# Reshaping a minibinder against the pyocin activator protein PrtN

The binder covers a surface of PrtN, a protein from Pseudomonadota, that runs from a positively charged stretch near the N-terminus, along a loop, to a hydrophobic patch bordered by polar and charged side chains. An 86-residue minibinder, it meets this surface with its third and fourth helices and nearby loops.

Target sequence: MTGNYMRQRKLIIEYTSKQMIMQKYGPLLSLEEIRDVLKYKTEEAVKKAYYKGTLPIKLVKIEGRAGLFCSAQAIADYIDQVDKEGSENVMA

Starting binder sequence: DPEFEALFAPEAAKVRREIKRDLRAAVRKARRETGDPEFQVKEDPQLFVNLVFAVRDKLRKAGHRASLKITLKFVNKILLEIDDEQ

Co-folded model of the target and the binder:
């Protein structure tokens, strides 16, 4: 007699962008992780964009930790916004 | 959705085949490591999400600008195809 513990065939996984970012990076992303997820070439490029005001996310300092960070929520919100706006005109 | 449809167009066939090959390898590795020949990579959220990001990276390097959600749908579809072949 088998119950609901049988292996689910054809499992479909739906994750939000936030859940995927949280799973891969955790709740806070370091500069290297921000570089990775936003596909900048270097951490310096991320910092340049930040200080020029062209980085589309806010960076924060955390007491007792060196460097700048961004929340997974902020990254997810940005990715969702870009996906919504750019689906028509991403090429270019 | 044109981004999703583009992933199945002839222009994407090479990268799609490469991705399917990579995902088959990941399924085999996961089954070997867990000792469960019926293991589904979707049962391990860390593994599954890592695969989604790896596929997104490969698509972008091949010139496809798949969103994260479109990539998730694409990976789900390819994994279903692999499961149906097994």
């Amino acid at each position: 007699m088998t119950g609901n513990y049988m292996r689910q065939r054809k499992l479909i996984i739906e994750y939000t962008s936030k859940q995927m970012i949280m799973q891969k990076y955790g709740p806070l992303l370091s500069l290297e992780e921000i570089r990775d997820v936003l596909k900048y070439k270097t951490e310096e490029a991320v910092k340049k964009a930040y200080y020029k005001g062209t980085l589309p996310i806010k960076l924060v300092k955390i007491e007792g930790r060196a460097g700048l960070f961004c929340s997974a929520q902020a990254i997810a919100d940005y990715i969702d916004q870009v996906d919504k706006e750019g689906s028509e005109n991403v090429m270019a | 959705d044109p981004e999703f449809e583009a992933l199945f167009a002839p222009e994407a066939a090479k990268v799609r085949r490469e991705i399917k090959r990579d995902l088959r390898a990941a399924v085999r590795k996961a089954r070997r490591e867990t000792g469960d020949p019926e293991f589904q990579v979707k049962e391990d959220p860390q593994l599954f999400v890592n695969l989604v990001f790896a596929v997104r990276d490969k698509l972008r390097k091949a010139g496809h600008r798949a969103s994260l959600k479109i990539t998730l749908k694409f990976v789900n579809k390819i994994l279903l195809e692999i499961d149906d072949e097994q």

All structures and shifts in binding described here come from computation, not from measurement. Each mutant is built on the running best, initially the starting binder, and compared with it. Residues belong to the binder unless identified as the target's.

## Helix 3 and the loop before it

Mutant 1. What does Phe48→Trp do in helix 3?

Result: It is predicted to impair binding greatly. Phe48 rests against target Ile13 and Tyr15, whereas the mutant cannot be placed reliably on the target. The larger tryptophan ring may not fit this space.

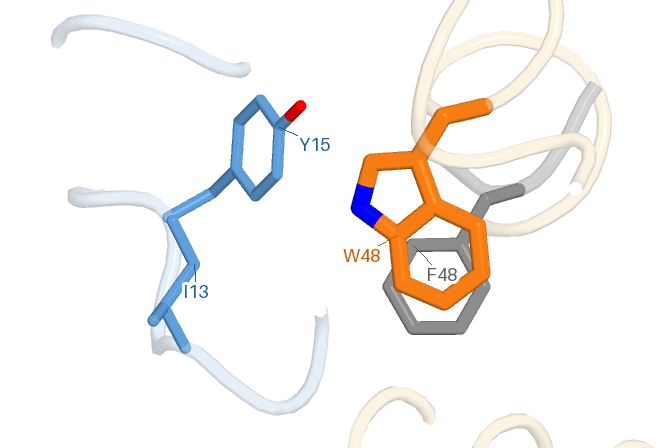
Phe48→Trp beside target Ile13 and Tyr15, with the old side chain gray, the new one orange and the target's residues blue. These views use one predicted model apiece and draw its polar contacts as dashes; the text goes by what most predictions agree on, which may be fewer bonds.

Mutant 2. How does Gln46→Glu, also in helix 3, fare?

Result: The change is predicted to impair binding. Gln46 hydrogen-bonds to both the backbone and side chain of target Gln23, which glutamate only grazes. Despite its similar shape, glutamate cannot donate a hydrogen bond, a likely reason. The salt bridge from Asp36 to target Arg7 also disappears.

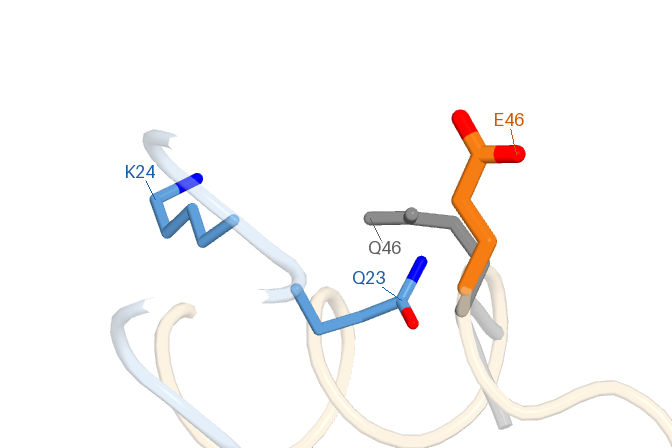
Gln46→Glu with target Gln23 and Lys24.

Mutant 3. What follows from Val49→Asn, one helical turn along?

Result: This is predicted to impair binding severely. Val49 nestles among target Tyr15, Met20 and Gln23, and with asparagine no dependable complex emerges. Burying a polar amide in these largely nonpolar surroundings is probably costly.

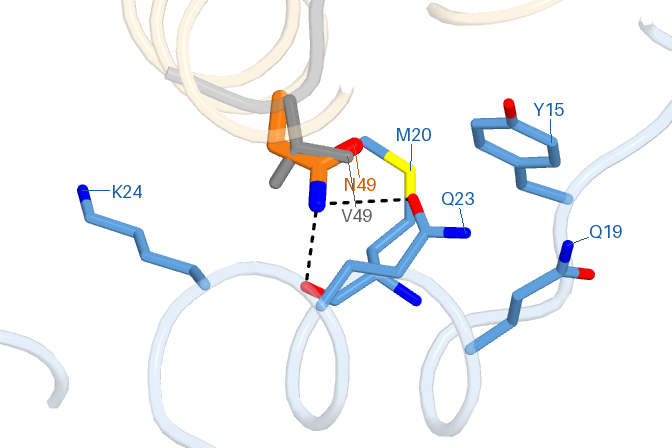
Val49→Asn among target Tyr15, Met20 and Gln23.

Mutant 4. What happens with Asp57→Gln, farther down helix 3?

Result: Removing this charge is predicted to impair binding. Asp57 forms a salt bridge with target Lys39. Glutamine still touches the lysine, suggesting that the attraction between charges matters beyond simple contact.

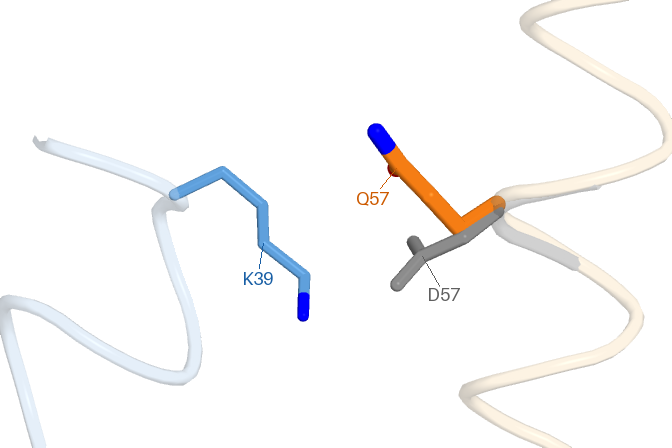
Asp57→Gln near target Lys39, with the old binder laid onto the new pose.

Mutant 5. What is the effect of Lys42→Gln, in the loop before helix 3?

Result: It is predicted to improve binding, and this mutant becomes the running best. Both residues contact target Leu11 and Ile13 and hydrogen-bond to that leucine's backbone, so the local contacts do not explain the gain. Elsewhere, Gln40 gains a hydrogen bond to the same backbone, while Gln46 loses its bond to the backbone of target Gln23.

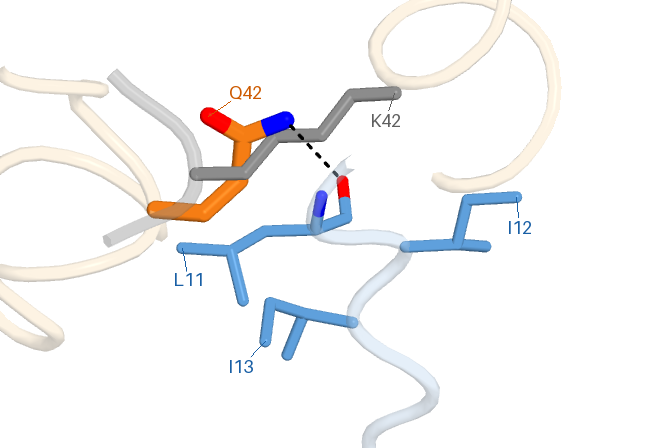
Lys42→Gln alongside target Leu11, Ile12 and Ile13.

## Around the target's Met20

Mutant 6. How do Glu38→Met in the loop, Phe53→Gln in helix 3 and Asn76→Asp in helix 4 act together?

Result: They are predicted to impair binding sharply, leaving the binder's position uncertain. Phe53 lies against target Met20, Ile21 and Lys24, Asn76 hydrogen-bonds to the backbone of target Ile13, and Glu38 has no stable contact. Losing the ring is a plausible cause, but this mutant does not isolate it.

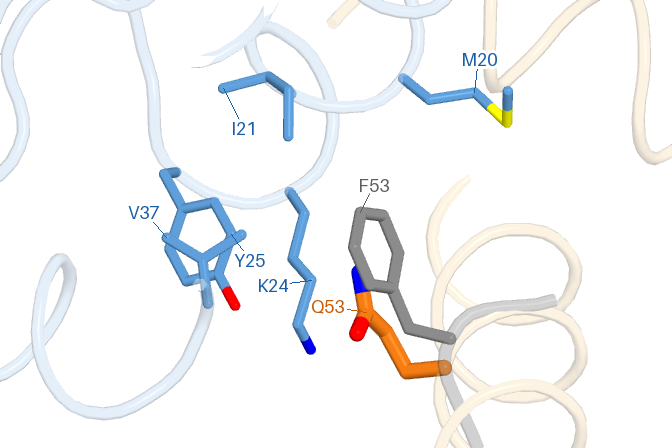
Phe53→Gln near target Met20, Ile21 and Lys24, with the mutant laid onto the earlier pose.

Mutant 7. What about Phe53→Val with Arg65→Gln and Leu68→Val?

Result: The combination is predicted to impair binding greatly. In the running best, Leu68 of helix 4 contacts target Ser17 and shares target Met20 with Phe53, while the loop residue Arg65 touches target Gly86. The mutant has no convincing docked structure, perhaps because two short valines leave the hydrophobic patch poorly covered.

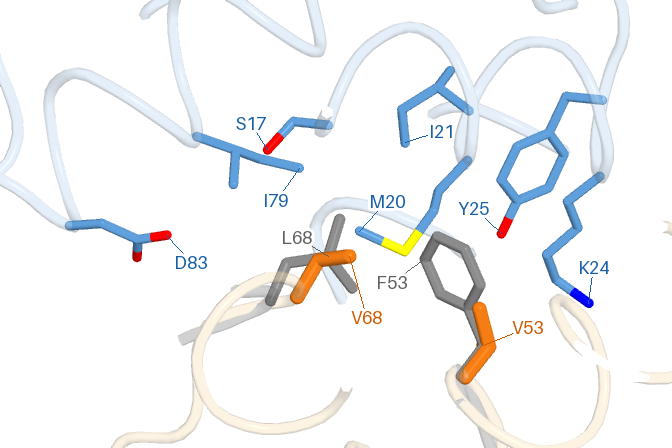
Phe53→Val and Leu68→Val near target Ser17, Met20 and Ile21, overlaid on the earlier pose.

Mutant 8. What does Phe53→Val do alone?

Result: By itself it is predicted to impair binding severely, again without a reliable placement. Valine is hydrophobic but probably too short to span target Met20, Ile21 and Lys24 as the ring does. This change could suffice to explain mutant 7.

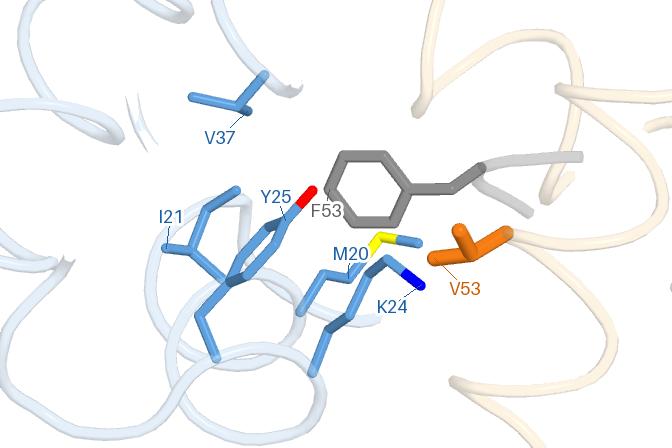
Phe53→Val facing target Met20, Ile21, Lys24 and Tyr25.

Mutant 9. What comes of Leu68→Phe and Leu72→Gln, both in helix 4?

Result: The pair is predicted to improve binding, and both changes enter the running best. Phe68 keeps leucine's contacts with target Ser17 and Met20 and also reaches target Ile21 and Ile79. Gln72 gives up target Met20 but lies along target Glu14 and Tyr15, hydrogen-bonding to the tyrosine's backbone. Gln46 also regains its backbone bond to target Gln23. Fuller packing and the added hydrogen bonds may both help, though neither change is tested alone.

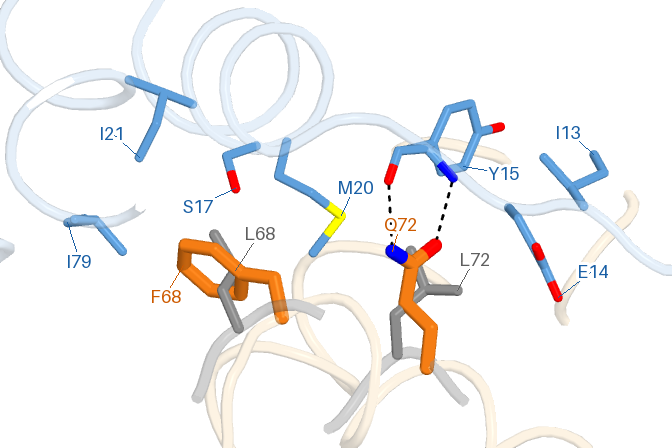
Leu68→Phe and Leu72→Gln with target Glu14, Tyr15, Ser17, Met20, Ile21 and Ile79.

Mutant 10. How does Gln46→Arg compare?

Result: Arginine is predicted to impair binding. It loses glutamine's hydrogen bonds to target Gln23 and hardly reaches that residue. With glutamate faring similarly, the site appears to prefer a neutral amide to either charge.

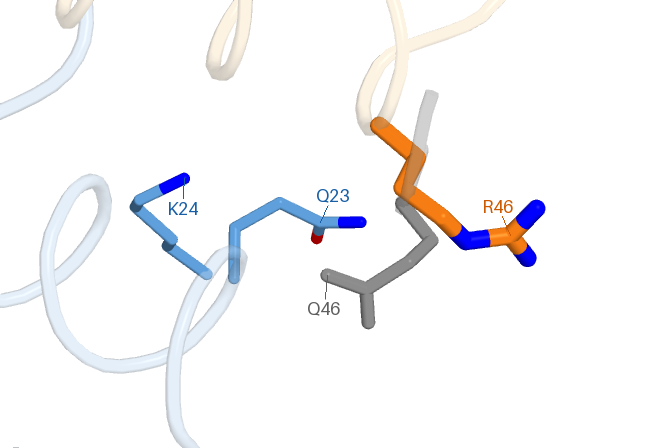
Gln46→Arg beside target Gln23 and Lys24.

Mutant 11. What happens when Gln42→Phe, Pro45→Leu and Phe68→Ser are combined?

Result: They are predicted to impair binding drastically, and no trustworthy complex is found. Beforehand, Gln42 contacts target Leu11, and Pro45 of helix 3 skims target Tyr15 and Gln23. Small, polar serine probably cannot replace the Phe68 ring against target Met20, Ile21 and Ile79, although the other changes may contribute.

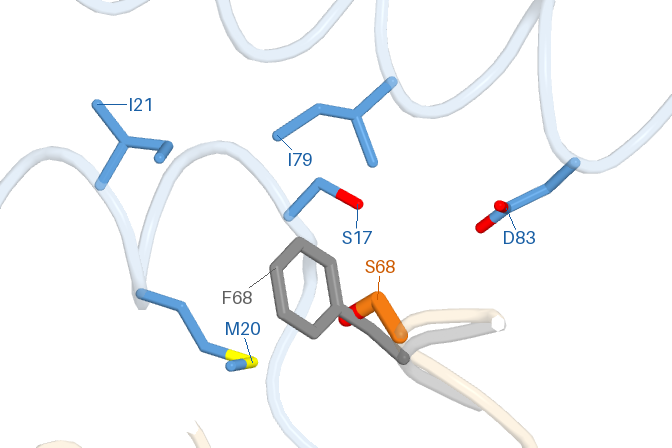
Phe68→Ser opposite target Ser17, Met20, Ile21 and Ile79.

## The polar flanks and the target's N-terminal stretch

Mutant 12. What does Leu80→Arg do, late in helix 4?

Result: Binding is predicted to stay about the same, and the change is not kept. Leu80 leans on target Arg9, which arginine only brushes. That contact seems to contribute little.

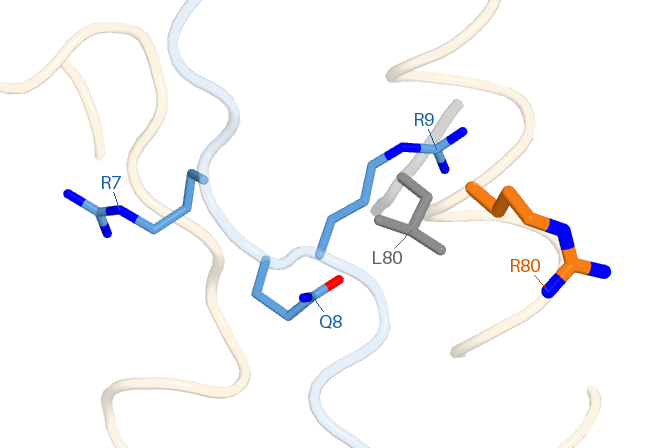
Leu80→Arg near target Arg7, Gln8 and Arg9.

Mutant 13. How do Arg56→Leu and Arg60→Gly in helix 3 fare with Leu80→Ile?

Result: This set is predicted to impair binding. Target Asp83 loses its salt bridge with Arg56 and its faint contact with Arg60, while position 80 shifts from target Arg9 to target Ile12. Asn50 also loses a hydrogen bond to target Lys24. The missing salt bridge may be responsible, and glycine could loosen the helix.

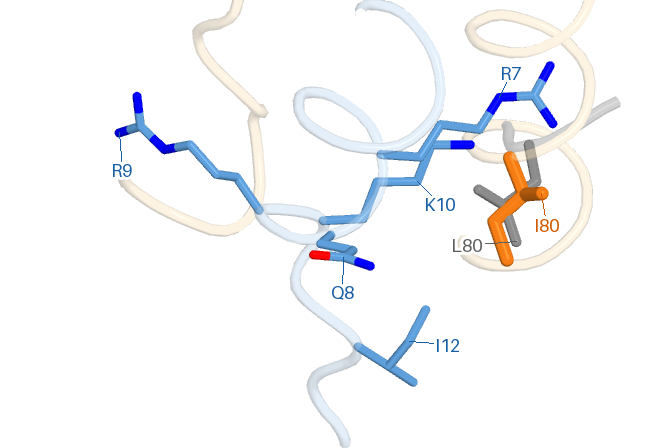
Leu80→Ile with target Arg9, Lys10 and Ile12.

Mutant 14. What is the effect of Phe8→Tyr, Gln46→Pro and Gln72→Asn?

Result: Together they are predicted to impair binding greatly, with no clear arrangement on the target. Phe8, in helix 1, makes no lasting target contact. Proline cannot reproduce the hydrogen bonds from Gln46 to target Gln23, and asparagine may be too short to reach the backbone of target Tyr15 as Gln72 does. Their separate effects are unknown.

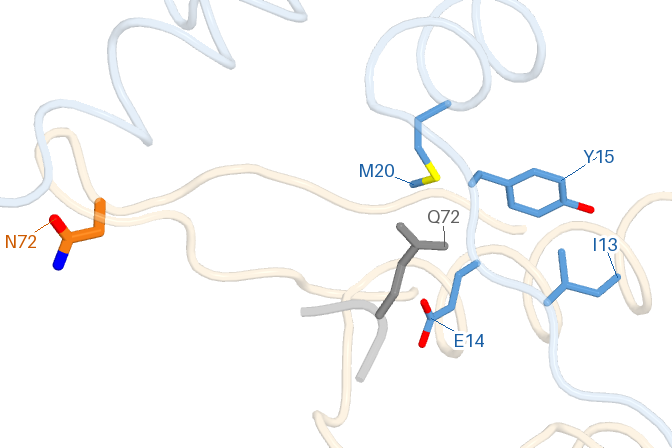
Gln72→Asn near target Glu14 and Tyr15, with the mutant laid onto the earlier pose.

Mutant 15. What follows from the loop change Gln40→Leu with Arg56→Lys and Leu80→Glu?

Result: These changes are predicted to improve binding, and all three join the running best. Leu40 settles against target Arg7, giving up glutamine's contacts with target Arg9 and Lys10 and its backbone bond to target Leu11. Lys56 preserves the salt bridge to target Asp83, while Glu80 leaves target Arg9 and finds no steady partner. Arg65 gains contact with target Val82 and Asp83. Repacking at either edge might explain the gain, but no single change can be credited.

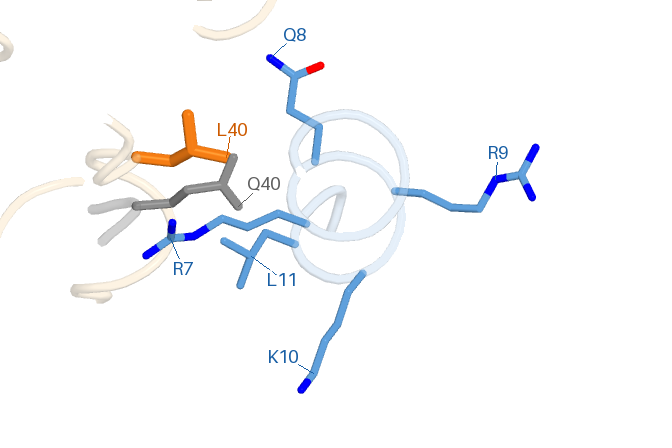
Gln40→Leu along target Arg7 to Leu11.

Mutant 16. What do Glu38→Asp, Gln42→Pro and Leu51→Ala do together?

Result: They are predicted to leave binding essentially unchanged, so the running best stands. Asp38 loses the backbone hydrogen bond that Glu38 makes with target Arg7. Position 42 only grazes target Leu11 with either side chain, and position 51 in helix 3 has no stable target contact before or after. These contacts appear to be peripheral.

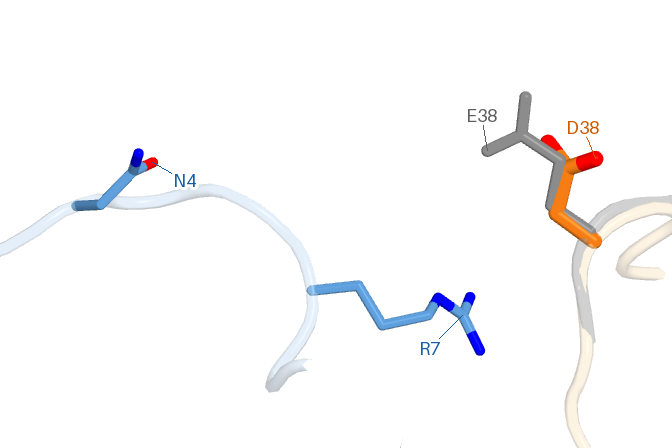
Glu38→Asp beside target Asn4 and Arg7.

Mutant 17. How does Leu40→Gln fare alongside Val52→Ile and Lys61→Ala in helix 3?

Result: The trio is predicted to impair binding. Position 40 moves from target Arg7 to target Arg9, which also gains salt bridges with Asp36 and Glu43. Position 52 still touches target Met20, and position 61 still lacks a steady partner. The outcome fits a preference for Leu40 without proving it, and shows that new salt bridges need not mean a better prediction.

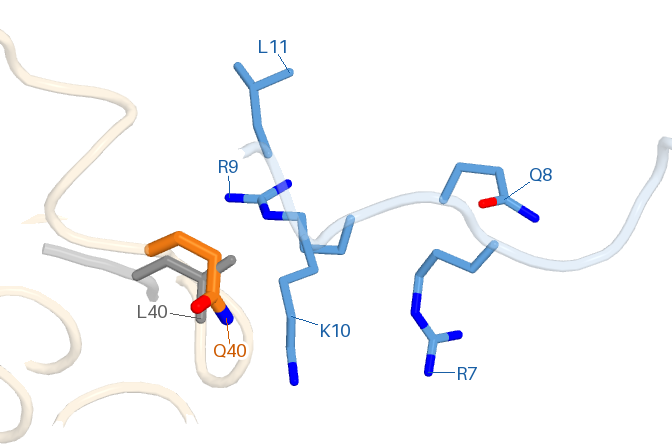
Leu40→Gln along target Arg7 to Leu11.

Mutant 18. What comes of two loop changes, Gln42→Pro and His64→Val?

Result: They are predicted to impair binding sharply. Pro42 sits closer against target Leu11 and Ile13, but Lys56 loses its salt bridge to target Asp83, and Arg65 its packing against target Val82 and Asp83. Neither residue at position 64 contacts the target steadily. Since Pro42 is tolerated in mutant 16, suspicion falls on Val64, which might reshape the loop carrying Arg65.

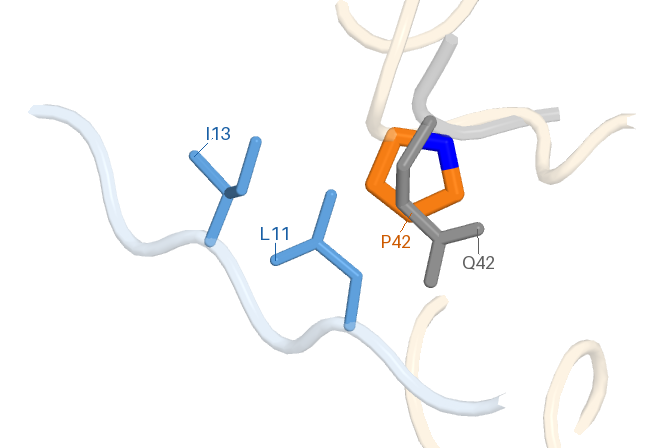
Gln42→Pro with target Leu11 and Ile13.

Mutant 19. What happens with Gln46→Ser, Val49→Asn and Gln72→Trp?

Result: The changes are predicted to impair binding severely, and the binder cannot be positioned with confidence. They replace the glutamines that hydrogen-bond to target Gln23 and Tyr15, along with the valine against target Met20. Val49→Asn is very damaging alone in mutant 3, so it may be enough here.

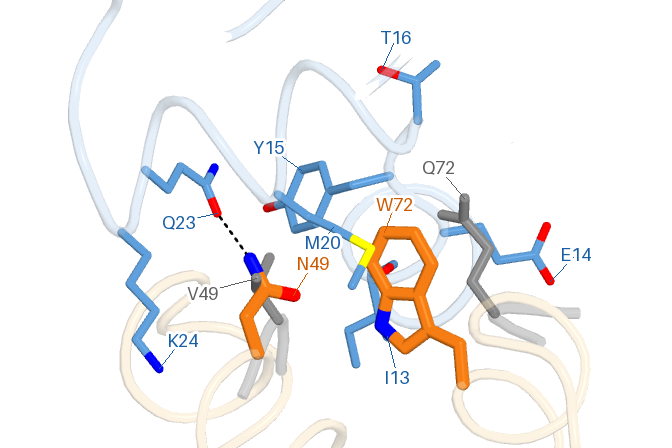
Gln72→Trp and Val49→Asn near target Glu14, Tyr15, Met20 and Gln23.

## The whole interface

The best design overall is mutant 15, which carries Gln40→Leu, Lys42→Gln, Arg56→Lys, Leu68→Phe, Leu72→Gln and Leu80→Glu. Together these are predicted to improve binding greatly over the starting binder, and the interface is modelled with confidence.

Its sequence: DPEFEALFAPEAAKVRREIKRDLRAAVRKARRETGDPEFLVQEDPQLFVNLVFAVKDKLRKAGHRASFKITQKFVNKILEEIDDEQ

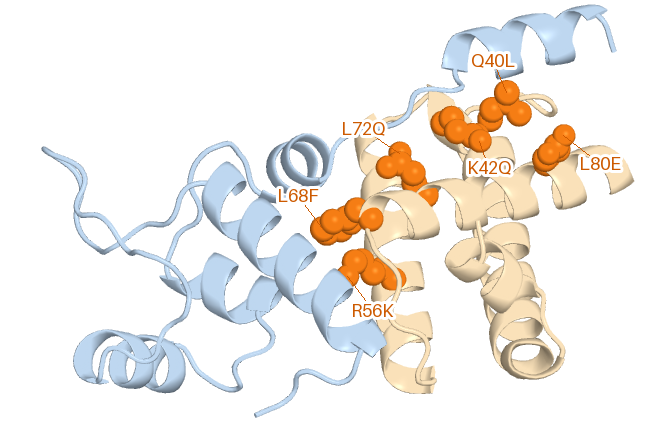
The final complex, with the target pale blue, the binder pale orange and side chains that differ from the start as orange spheres.

The predictions favor large hydrophobic side chains over the target's Met20 and Ile21, supplied here by Phe53 and Phe68, with the smaller Val49 and Val52 alongside and Phe48 against target Tyr15. Beside this core they favor neutral amides able to reach the target's backbone: Gln46 at target Gln23 and Gln72 at target Tyr15. The support for Phe68 and Gln72 comes only from combined changes.

At the edges, the predictions favor complementary charges: Asp57 facing target Lys39 and, less certainly, a positive residue at position 56 facing target Asp83, which Arg65 also engages. Asp36, Glu43 and Leu40 gather around target Arg7, while position 80 tolerates either charge.

The predictions disfavor shrinking Phe53, enlarging Phe48 to tryptophan, making Val49 polar, charging Gln46 or neutralizing Asp57. They also suggest caution at His64, which may support the interface without being part of it.